Biochemist: How does an antibody grip a surface where acidic and basic side chains mingle with tyrosines and amides? That is the problem on mL67 (mhr1), a large ribosomal subunit protein from Schizosaccharomyces pombe.

The target: MLEKNKYLYIFRHIQTNQVLLSQGNVLKKTALFQLPYPLQKPVAPNGMRPAKLRKDHWVPLLKVEFPNESMFQSVFMQLLNYRKYRSVQPLTSDLLKLPIPVRRRKIMRQEVPNTIADLADILNKEKFPENSVRLQLSDKSDSEYADWPPSVQIDSEEIKLSRGFREKTTVDEAR

The starting Fv: VH: QVTLKESGPTLVKPTQTLTLTCTFSGFSLSTWGVGVAWIRQPPGKALEWLAHIDWDDDKRYYPALKNRLTITKDTSKNQVVLTMTNMDPVDTATYYCARIRYYDSSGYFDYWGQGTLVTVSS VL: EIVLTQSPDFQSVTPKEKVTITCRASQSIGSYIHWYQQKPDQYPKLLIKYASQSFSGVPSRFSGSGSGTDFTLTINSLEAEDAATYYCQQYDSLPLTFGQGTKVEIK

Predicted structure:
Amino acid sequence: MLEKNKYLYIFRHIQTNQVLLSQGNVLKKTALFQLPYPLQKPVAPNGMRPAKLRKDHWVPLLKVEFPNESMFQSVFMQLLNYRKYRSVQPLTSDLLKLPIPVRRRKIMRQEVPNTIADLADILNKEKFPENSVRLQLSDKSDSEYADWPPSVQIDSEEIKLSRGFREKTTVDEAR
Amino acid sequence: QVTLKESGPTLVKPTQTLTLTCTFSGFSLSTWGVGVAWIRQPPGKALEWLAHIDWDDDKRYYPALKNRLTITKDTSKNQVVLTMTNMDPVDTATYYCARIRYYDSSGYFDYWGQGTLVTVSS
Amino acid sequence: EIVLTQSPDFQSVTPKEKVTITCRASQSIGSYIHWYQQKPDQYPKLLIKYASQSFSGVPSRFSGSGSGTDFTLTINSLEAEDAATYYCQQYDSLPLTFGQGTKVEIK
Repeated sequence: MLEKNKYLYIFRHIQTNQVLLSQGNVLKKTALFQLPYPLQKPVAPNGMRPAKLRKDHWVPLLKVEFPNESMFQSVFMQLLNYRKYRSVQPLTSDLLKLPIPVRRRKIMRQEVPNTIADLADILNKEKFPENSVRLQLSDKSDSEYADWPPSVQIDSEEIKLSRGFREKTTVDEAR
Repeated sequence: QVTLKESGPTLVKPTQTLTLTCTFSGFSLSTWGVGVAWIRQPPGKALEWLAHIDWDDDKRYYPALKNRLTITKDTSKNQVVLTMTNMDPVDTATYYCARIRYYDSSGYFDYWGQGTLVTVSS
Repeated sequence: EIVLTQSPDFQSVTPKEKVTITCRASQSIGSYIHWYQQKPDQYPKLLIKYASQSFSGVPSRFSGSGSGTDFTLTINSLEAEDAATYYCQQYDSLPLTFGQGTKVEIK
């Protein structure tokens, strides 16, 4: 039935490195509205929106377990606000010198490190209890994009999700 | 743990070429999104960026000095080398190497070496 | 080239009091400003990146704010170990530039 959601799921596109934030371990088509530069062919005149969610193109980047739903909602909304804040910043002069296709690709490649840095900055400012937030990454070296507060426990086990449909948790393995 | 350390001569005569080596550990320049920079500080004065080299071999130089500067890397040795030609007494400064990282395309220096004082005099 | 002008050049402050350091850019640079602390005879250490994001291990009494041309570093309650010179640095445009520095002393 309805469970209180206390999990944040973040997905990465396998080719572009764009990022999608999700409240569930399965991406919904509406998540594509988060993309400023949609993955589309020049078939649709409606602009930047992709035609369809290709679930096989999106892989887990990280998962965060919060102590409760309230903390999850606060962090989730702040992450969305951080992304919006960056989207309205003027581009650096280095980016403006690049041809538009190169510039867009370079901006998209920054989404993974920027999102991880955003999460860490939010968690550093929230002052959660020590070890109260569990972070699990698909690639543990991605934790190097940020400096984590004592509230964060980085799981030694990497995410073993295929397309994000199924995950094996320690609760399910509870012995 | 990330560490950087500068090495090279501490005394250089005018017109000579300075070669400084930055040896670092705790990260690799084969990793996306990092670089190594050289910054100097004349005694009692502000910090001055000289050059940096990124993981993808992109190189940037302070424009007024670019004809005197060359920055290179050896990823297998975790080293970055700065060469500065035609040294002058005004170039006397503490020379730092630092790791450059990026957020929203803006670079900042999160880890620094201890610095090495280079004196240029006859 | 973007000039960063810090104010004041120097301040002597009683312990536990608030310190405010400003950095003004010669043109708009968004949030592309970073702050460093340099104690005497030491290398600089990163405090704040991207105007307001704290670096790891930086005490919570340090905070940054601002966008565009006017930026502020604040030390809420000055501690003895905070006596240092503070620098702002921009990377909106090359060349990368630093402010002239603000020296903070304990009164």

Structural biologist: Every structure here is predicted, and each verdict comes from scoring its interface, with nothing measured. Numbering runs sequentially along each chain. H: and L: mark the antibody's heavy and light chains, and unprefixed residues are the target's.

Biochemist: What comes of W to Y at position H:32 with L to Y at position L:96?

Structural biologist: This mutant is predicted to bind better and becomes the current lead. In CDR-H1, tryptophan lies against R109, Q110 and P113, whereas the smaller tyrosine meets P113 and Y145. In CDR-L3, L:Y96 hydrogen bonds to D94, which leucine's side chain cannot do. H:R101 also gains a salt bridge to D147. Either mutation could be responsible.

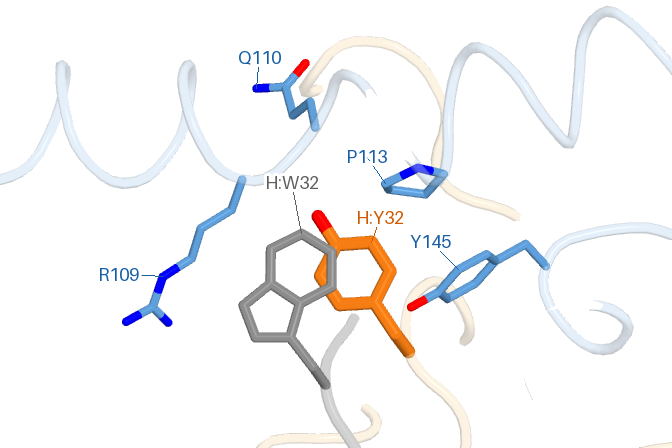
W to Y at position H:32, old side chain gray and new orange, with target residues R109, Q110, P113 and Y145 in blue. Here and below, any dashes link polar atoms that lie close in one sampled model; the text follows the consensus of the predictions, so the two can differ.

Biochemist: And S to G at position H:106, with Y back to L at position L:96?

Structural biologist: It is probably inferior by the score, so neither is kept. Both serine and glycine only graze T92 from CDR-H3, while leucine gives up the D94 bond. The antibody shifts, losing the H:R101 bridge to D147 and a backbone bond between H:S105 and Q110.

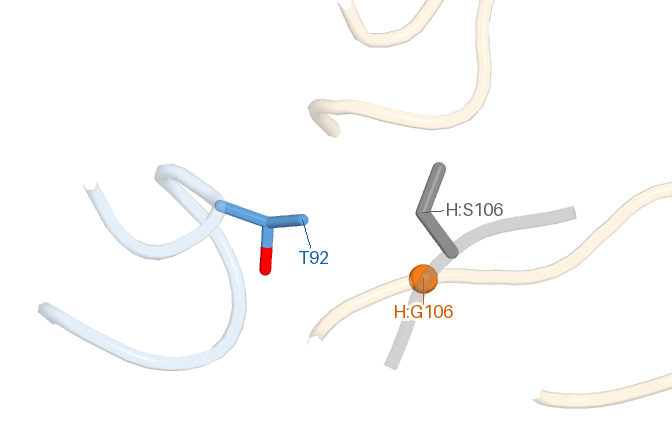
S to G at position H:106, beside T92.

Biochemist: What about S to H at position H:105 and S to L at position L:31?

Structural biologist: Predicted binding is worse, and the current lead stays. H:S105 hydrogen bonds to Q110 through both side chain and backbone. Histidine instead rests against L91, L95 and I107 in a shifted pose, perhaps because its ring cannot fit serine's arrangement. In CDR-L1, leucine merely brushes Y85 and Q89.

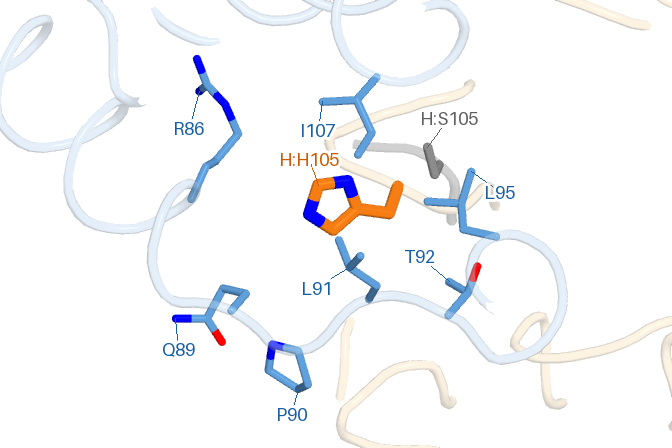
S to H at position H:105, with surroundings including L91, L95 and I107.

Biochemist: Suppose we take T to K at position H:31, Q to K at position L:53 and Y to L at position L:96?

Structural biologist: That mutant is inferior by the score and is dropped. H:K31 exchanges threonine's hydrogen bond to E144 for salt bridges to D139 and D142, but the pose moves, and H:R99 and H:R101 both lose D147. Neither new light-chain residue holds a steady contact. The new ion pairs may not repay those lost.

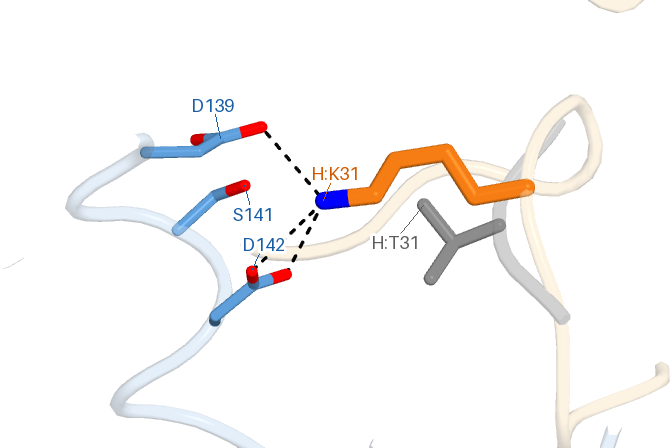
T to K at position H:31 near D139, S141 and D142, with the old binder overlaid on the new pose.

Biochemist: How about F to Y at position L:55 with Y to L at position L:96?

Structural biologist: The pair is predicted to bind better, and both carry forward. The contacts don't explain why: neither ring at L:55, in CDR-L2, steadily touches the target, and leucine forfeits the D94 bond, which therefore seems dispensable.

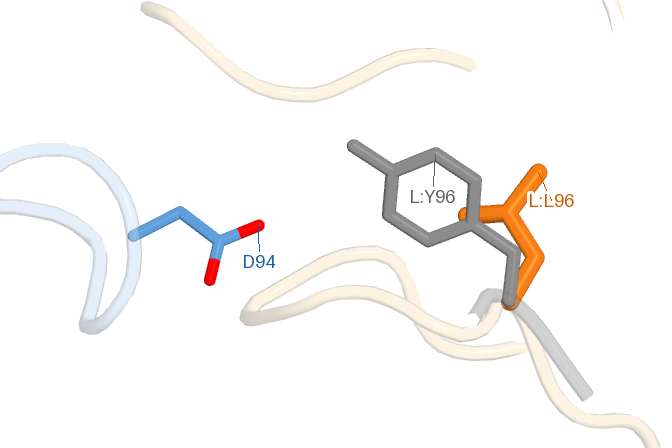
Y to L at position L:96, beside D94.

Biochemist: What happens with S to H at position H:105, K to N at position L:49 and Q to L at position L:53?

Structural biologist: By the score it is far inferior, so none is kept. Histidine presses against L95, K106, I107 and Q110 without serine's hydrogen bonds. In the framework, neutral asparagine cannot replace the salt bridge from L:K49 to D121. L:L53 gains packing against Y82 and D121, apparently too little to compensate.

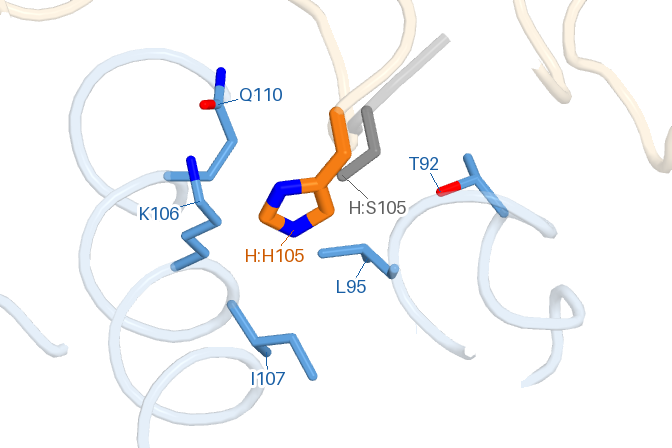
S to H at position H:105, among T92, L95, K106, I107 and Q110.

Biochemist: And S to A at position H:105 with Y to F at position L:55?

Structural biologist: It is predicted to bind far worse, leaving the current lead in place. Alanine keeps the backbone bond to Q110 and touches L95, but lacks the hydroxyl for the side-chain bond, so smallness alone seems insufficient. L:55 still makes no steady contact, yet nearby L:K49, L:Y50 and L:S54 lose their links to D121, Y85 and K125, respectively.

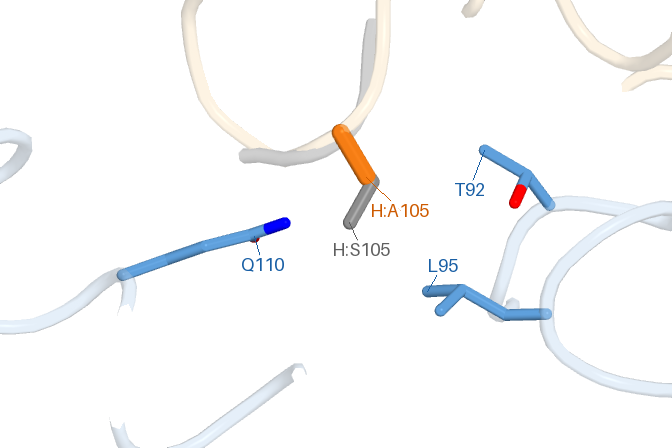
S to A at position H:105, with T92, L95 and Q110.

Biochemist: What of I to V at position H:100, also with Y to F at position L:55?

Structural biologist: This one is slightly inferior by the score and is set aside. Neither position steadily engages the target, so contacts offer no reason. Since L:F55 accompanies only a small loss here, alanine probably accounts for much of the previous drop.

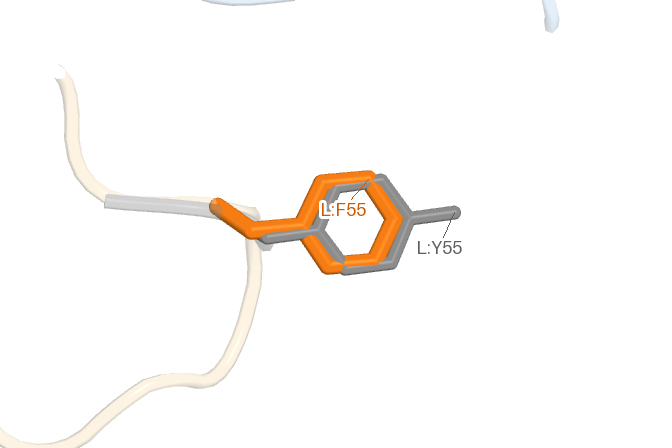
Y to F at position L:55, with no target residue near enough to draw.

Biochemist: How does T to K at position H:31 fare with S to D at position L:93?

Structural biologist: Predicted binding is about the same, and the current lead stands. Lysine again reaches D139 and D142 as the pose shifts and the D147 bridges disappear. In CDR-L3, aspartate pairs with K97 but sits near the like charge of D94. Gains and losses plausibly cancel.

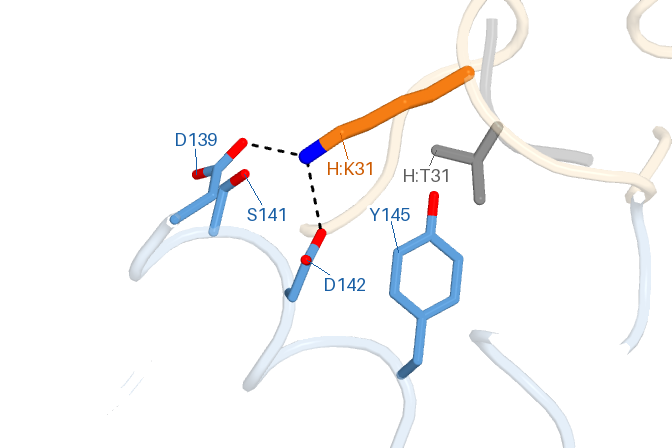
T to K at position H:31 near D139, S141, D142 and Y145, with the old binder overlaid on the new pose.

Biochemist: And D to Y at position H:54 with S to Y at position L:31?

Structural biologist: Superior by the score, this mutant becomes the current lead. L:Y31 replaces serine's hydrogen bonds to Y85 and Q89 with packing against both, which may suit a broad ring. H:Y102 and H:D104 gain hydrogen bonds to Q110. H:54, in CDR-H2, has no steady contact either way, but could contribute indirectly.

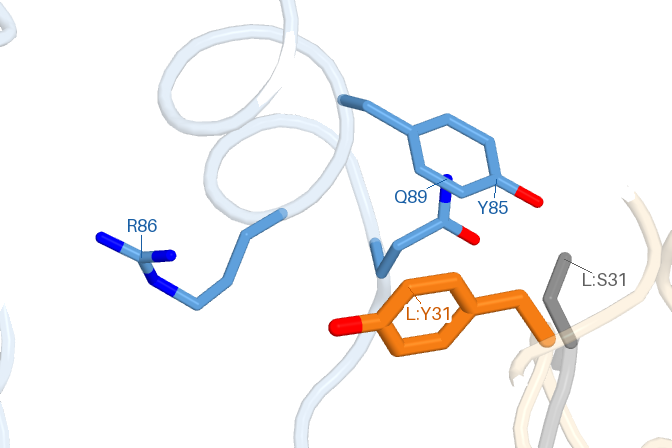
S to Y at position L:31, with Y85, R86 and Q89.

Biochemist: What follows from D to N at position H:56, Y to S at position L:31 and Y to F at position L:55?

Structural biologist: The mutant is predicted to bind worse and is discarded. Serine recovers its hydrogen bonds, but the ring's packing goes, and L:S52 and L:Q53 lose hold of Y85. Neither H:56 nor L:55 has a steady partner before or after.

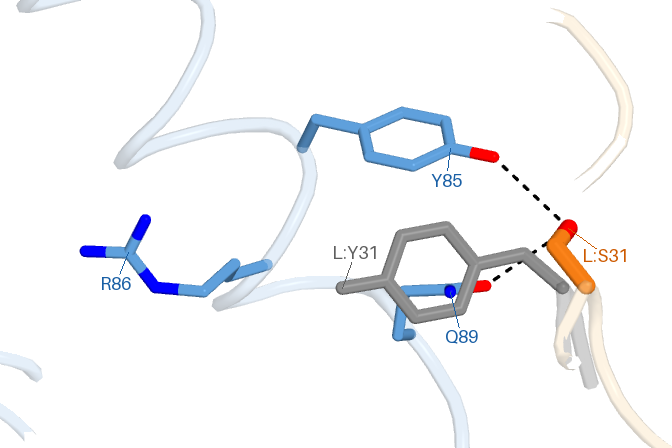
Y to S at position L:31, beside Y85, R86 and Q89.

Biochemist: Then D to Y at position H:104, Y to R at position L:50 and D to N at position L:92?

Structural biologist: Predicted binding is far worse, and none carries forward. H:Y104 adds bonds to N114 and D118, but H:Y102 loses Q110 and H:Y103 its bond to R86, suggesting that the ring crowds CDR-H3. Arginine only skims Y85, without the former backbone bond. Asparagine keeps the bonds to S93 but loses D94 and the packing on T92 and S93. Any of the three could contribute.

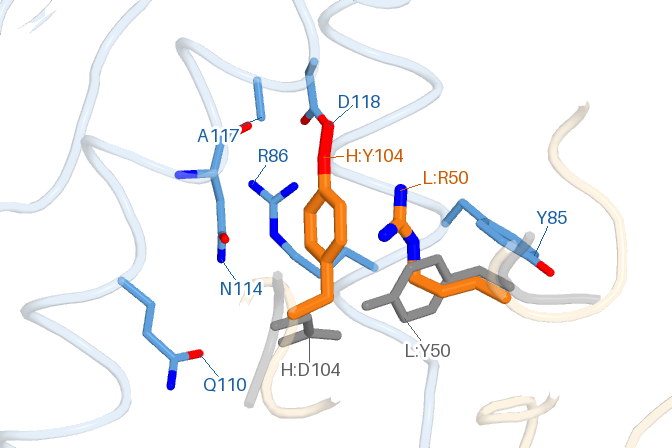
D to Y at position H:104 and Y to R at position L:50, with Y85, R86, Q110, N114 and D118.

Biochemist: What about just Y to S at position L:31 and Y to F at position L:55?

Structural biologist: That is inferior by the score, so both tyrosines stay. Serine again trades packing for hydrogen bonds, and L:S52 and L:Q53 release Y85, now with H:56 unchanged. L:Y31 may organize the light chain around Y85, though its effect isn't separated from that of L:55.

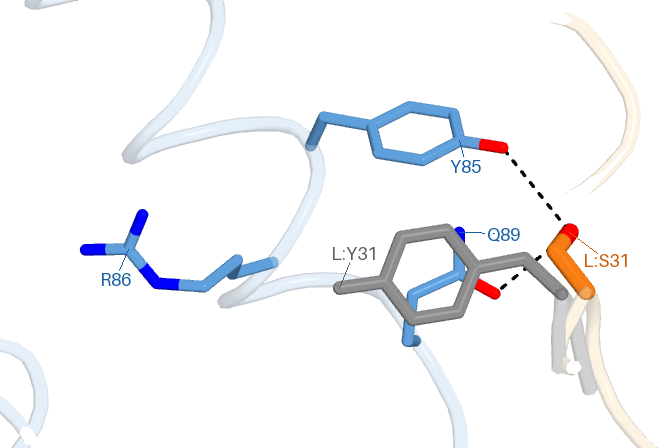
Y to S at position L:31, near Y85, R86 and Q89.

Biochemist: And T to K at position H:31, Q to R at position L:53 and Y to F at position L:55?

Structural biologist: It is roughly level by the score, so the current lead remains. Lysine now forms a salt bridge with E144. Arginine leaves Y85 for Y82 and pairs with D118, but approaches the positive R86, while L:Y50 loses its bond to Y85 and L:S56 its packing on N124. These costs may offset the new bridges.

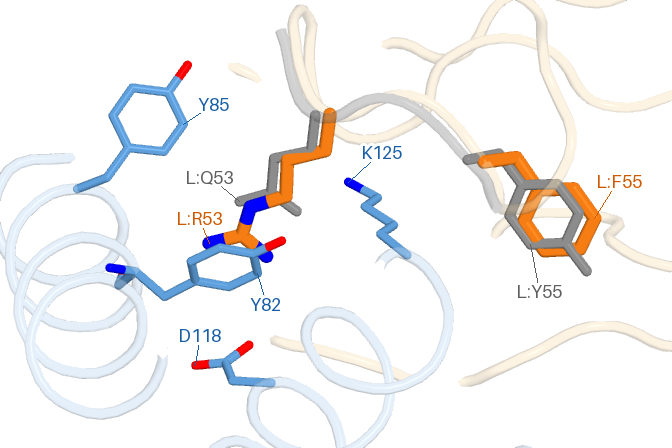
Q to R at position L:53 and Y to F at position L:55, with Y82, Y85, D118 and K125.

Biochemist: Which design comes out best overall?

Structural biologist: The one with new tyrosines at H:32, H:54, L:31 and L:55. It is predicted to bind far better than the start, with a confidently modelled interface.

Its sequence: VH: QVTLKESGPTLVKPTQTLTLTCTFSGFSLSTYGVGVAWIRQPPGKALEWLAHIYWDDDKRYYPALKNRLTITKDTSKNQVVLTMTNMDPVDTATYYCARIRYYDSSGYFDYWGQGTLVTVSS VL: EIVLTQSPDFQSVTPKEKVTITCRASQSIGYYIHWYQQKPDQYPKLLIKYASQSYSGVPSRFSGSGSGTDFTLTINSLEAEDAATYYCQQYDSLPLTFGQGTKVEIK

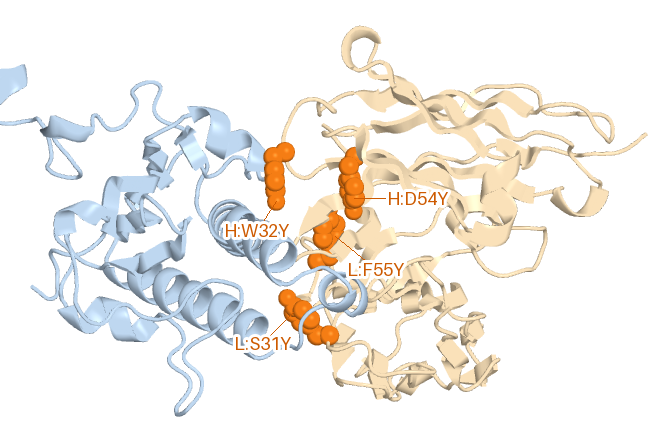
The final complex, target pale blue and binder pale orange, with side chains that differ from the start as orange spheres.

Biochemist: So what does this target want from a binder?

Structural biologist: The predictions favor a CDR-H3 with arginines at H:99 and H:101 facing D147, tyrosine at H:103 against R86 and D118, and a small hydroxyl at H:105 bonding to Q110, joined by H:Y102 and H:D104. Around that core, they favor tyrosine rings at H:32, on P113 and Y145, and at L:31, on Y85 and Q89, with L:K49 paired to D121 and L:D92 holding S93 and D94. Tyrosines at H:54 and L:55 accompany gains without steady contacts of their own.

They argue against histidine or alanine at H:105 and, less certainly, against bulk at H:104 or removing the charge at L:49. Mutants with added charges at H:31, L:53 or L:93 show no predicted gain, perhaps because their new salt bridges come at the expense of existing contacts.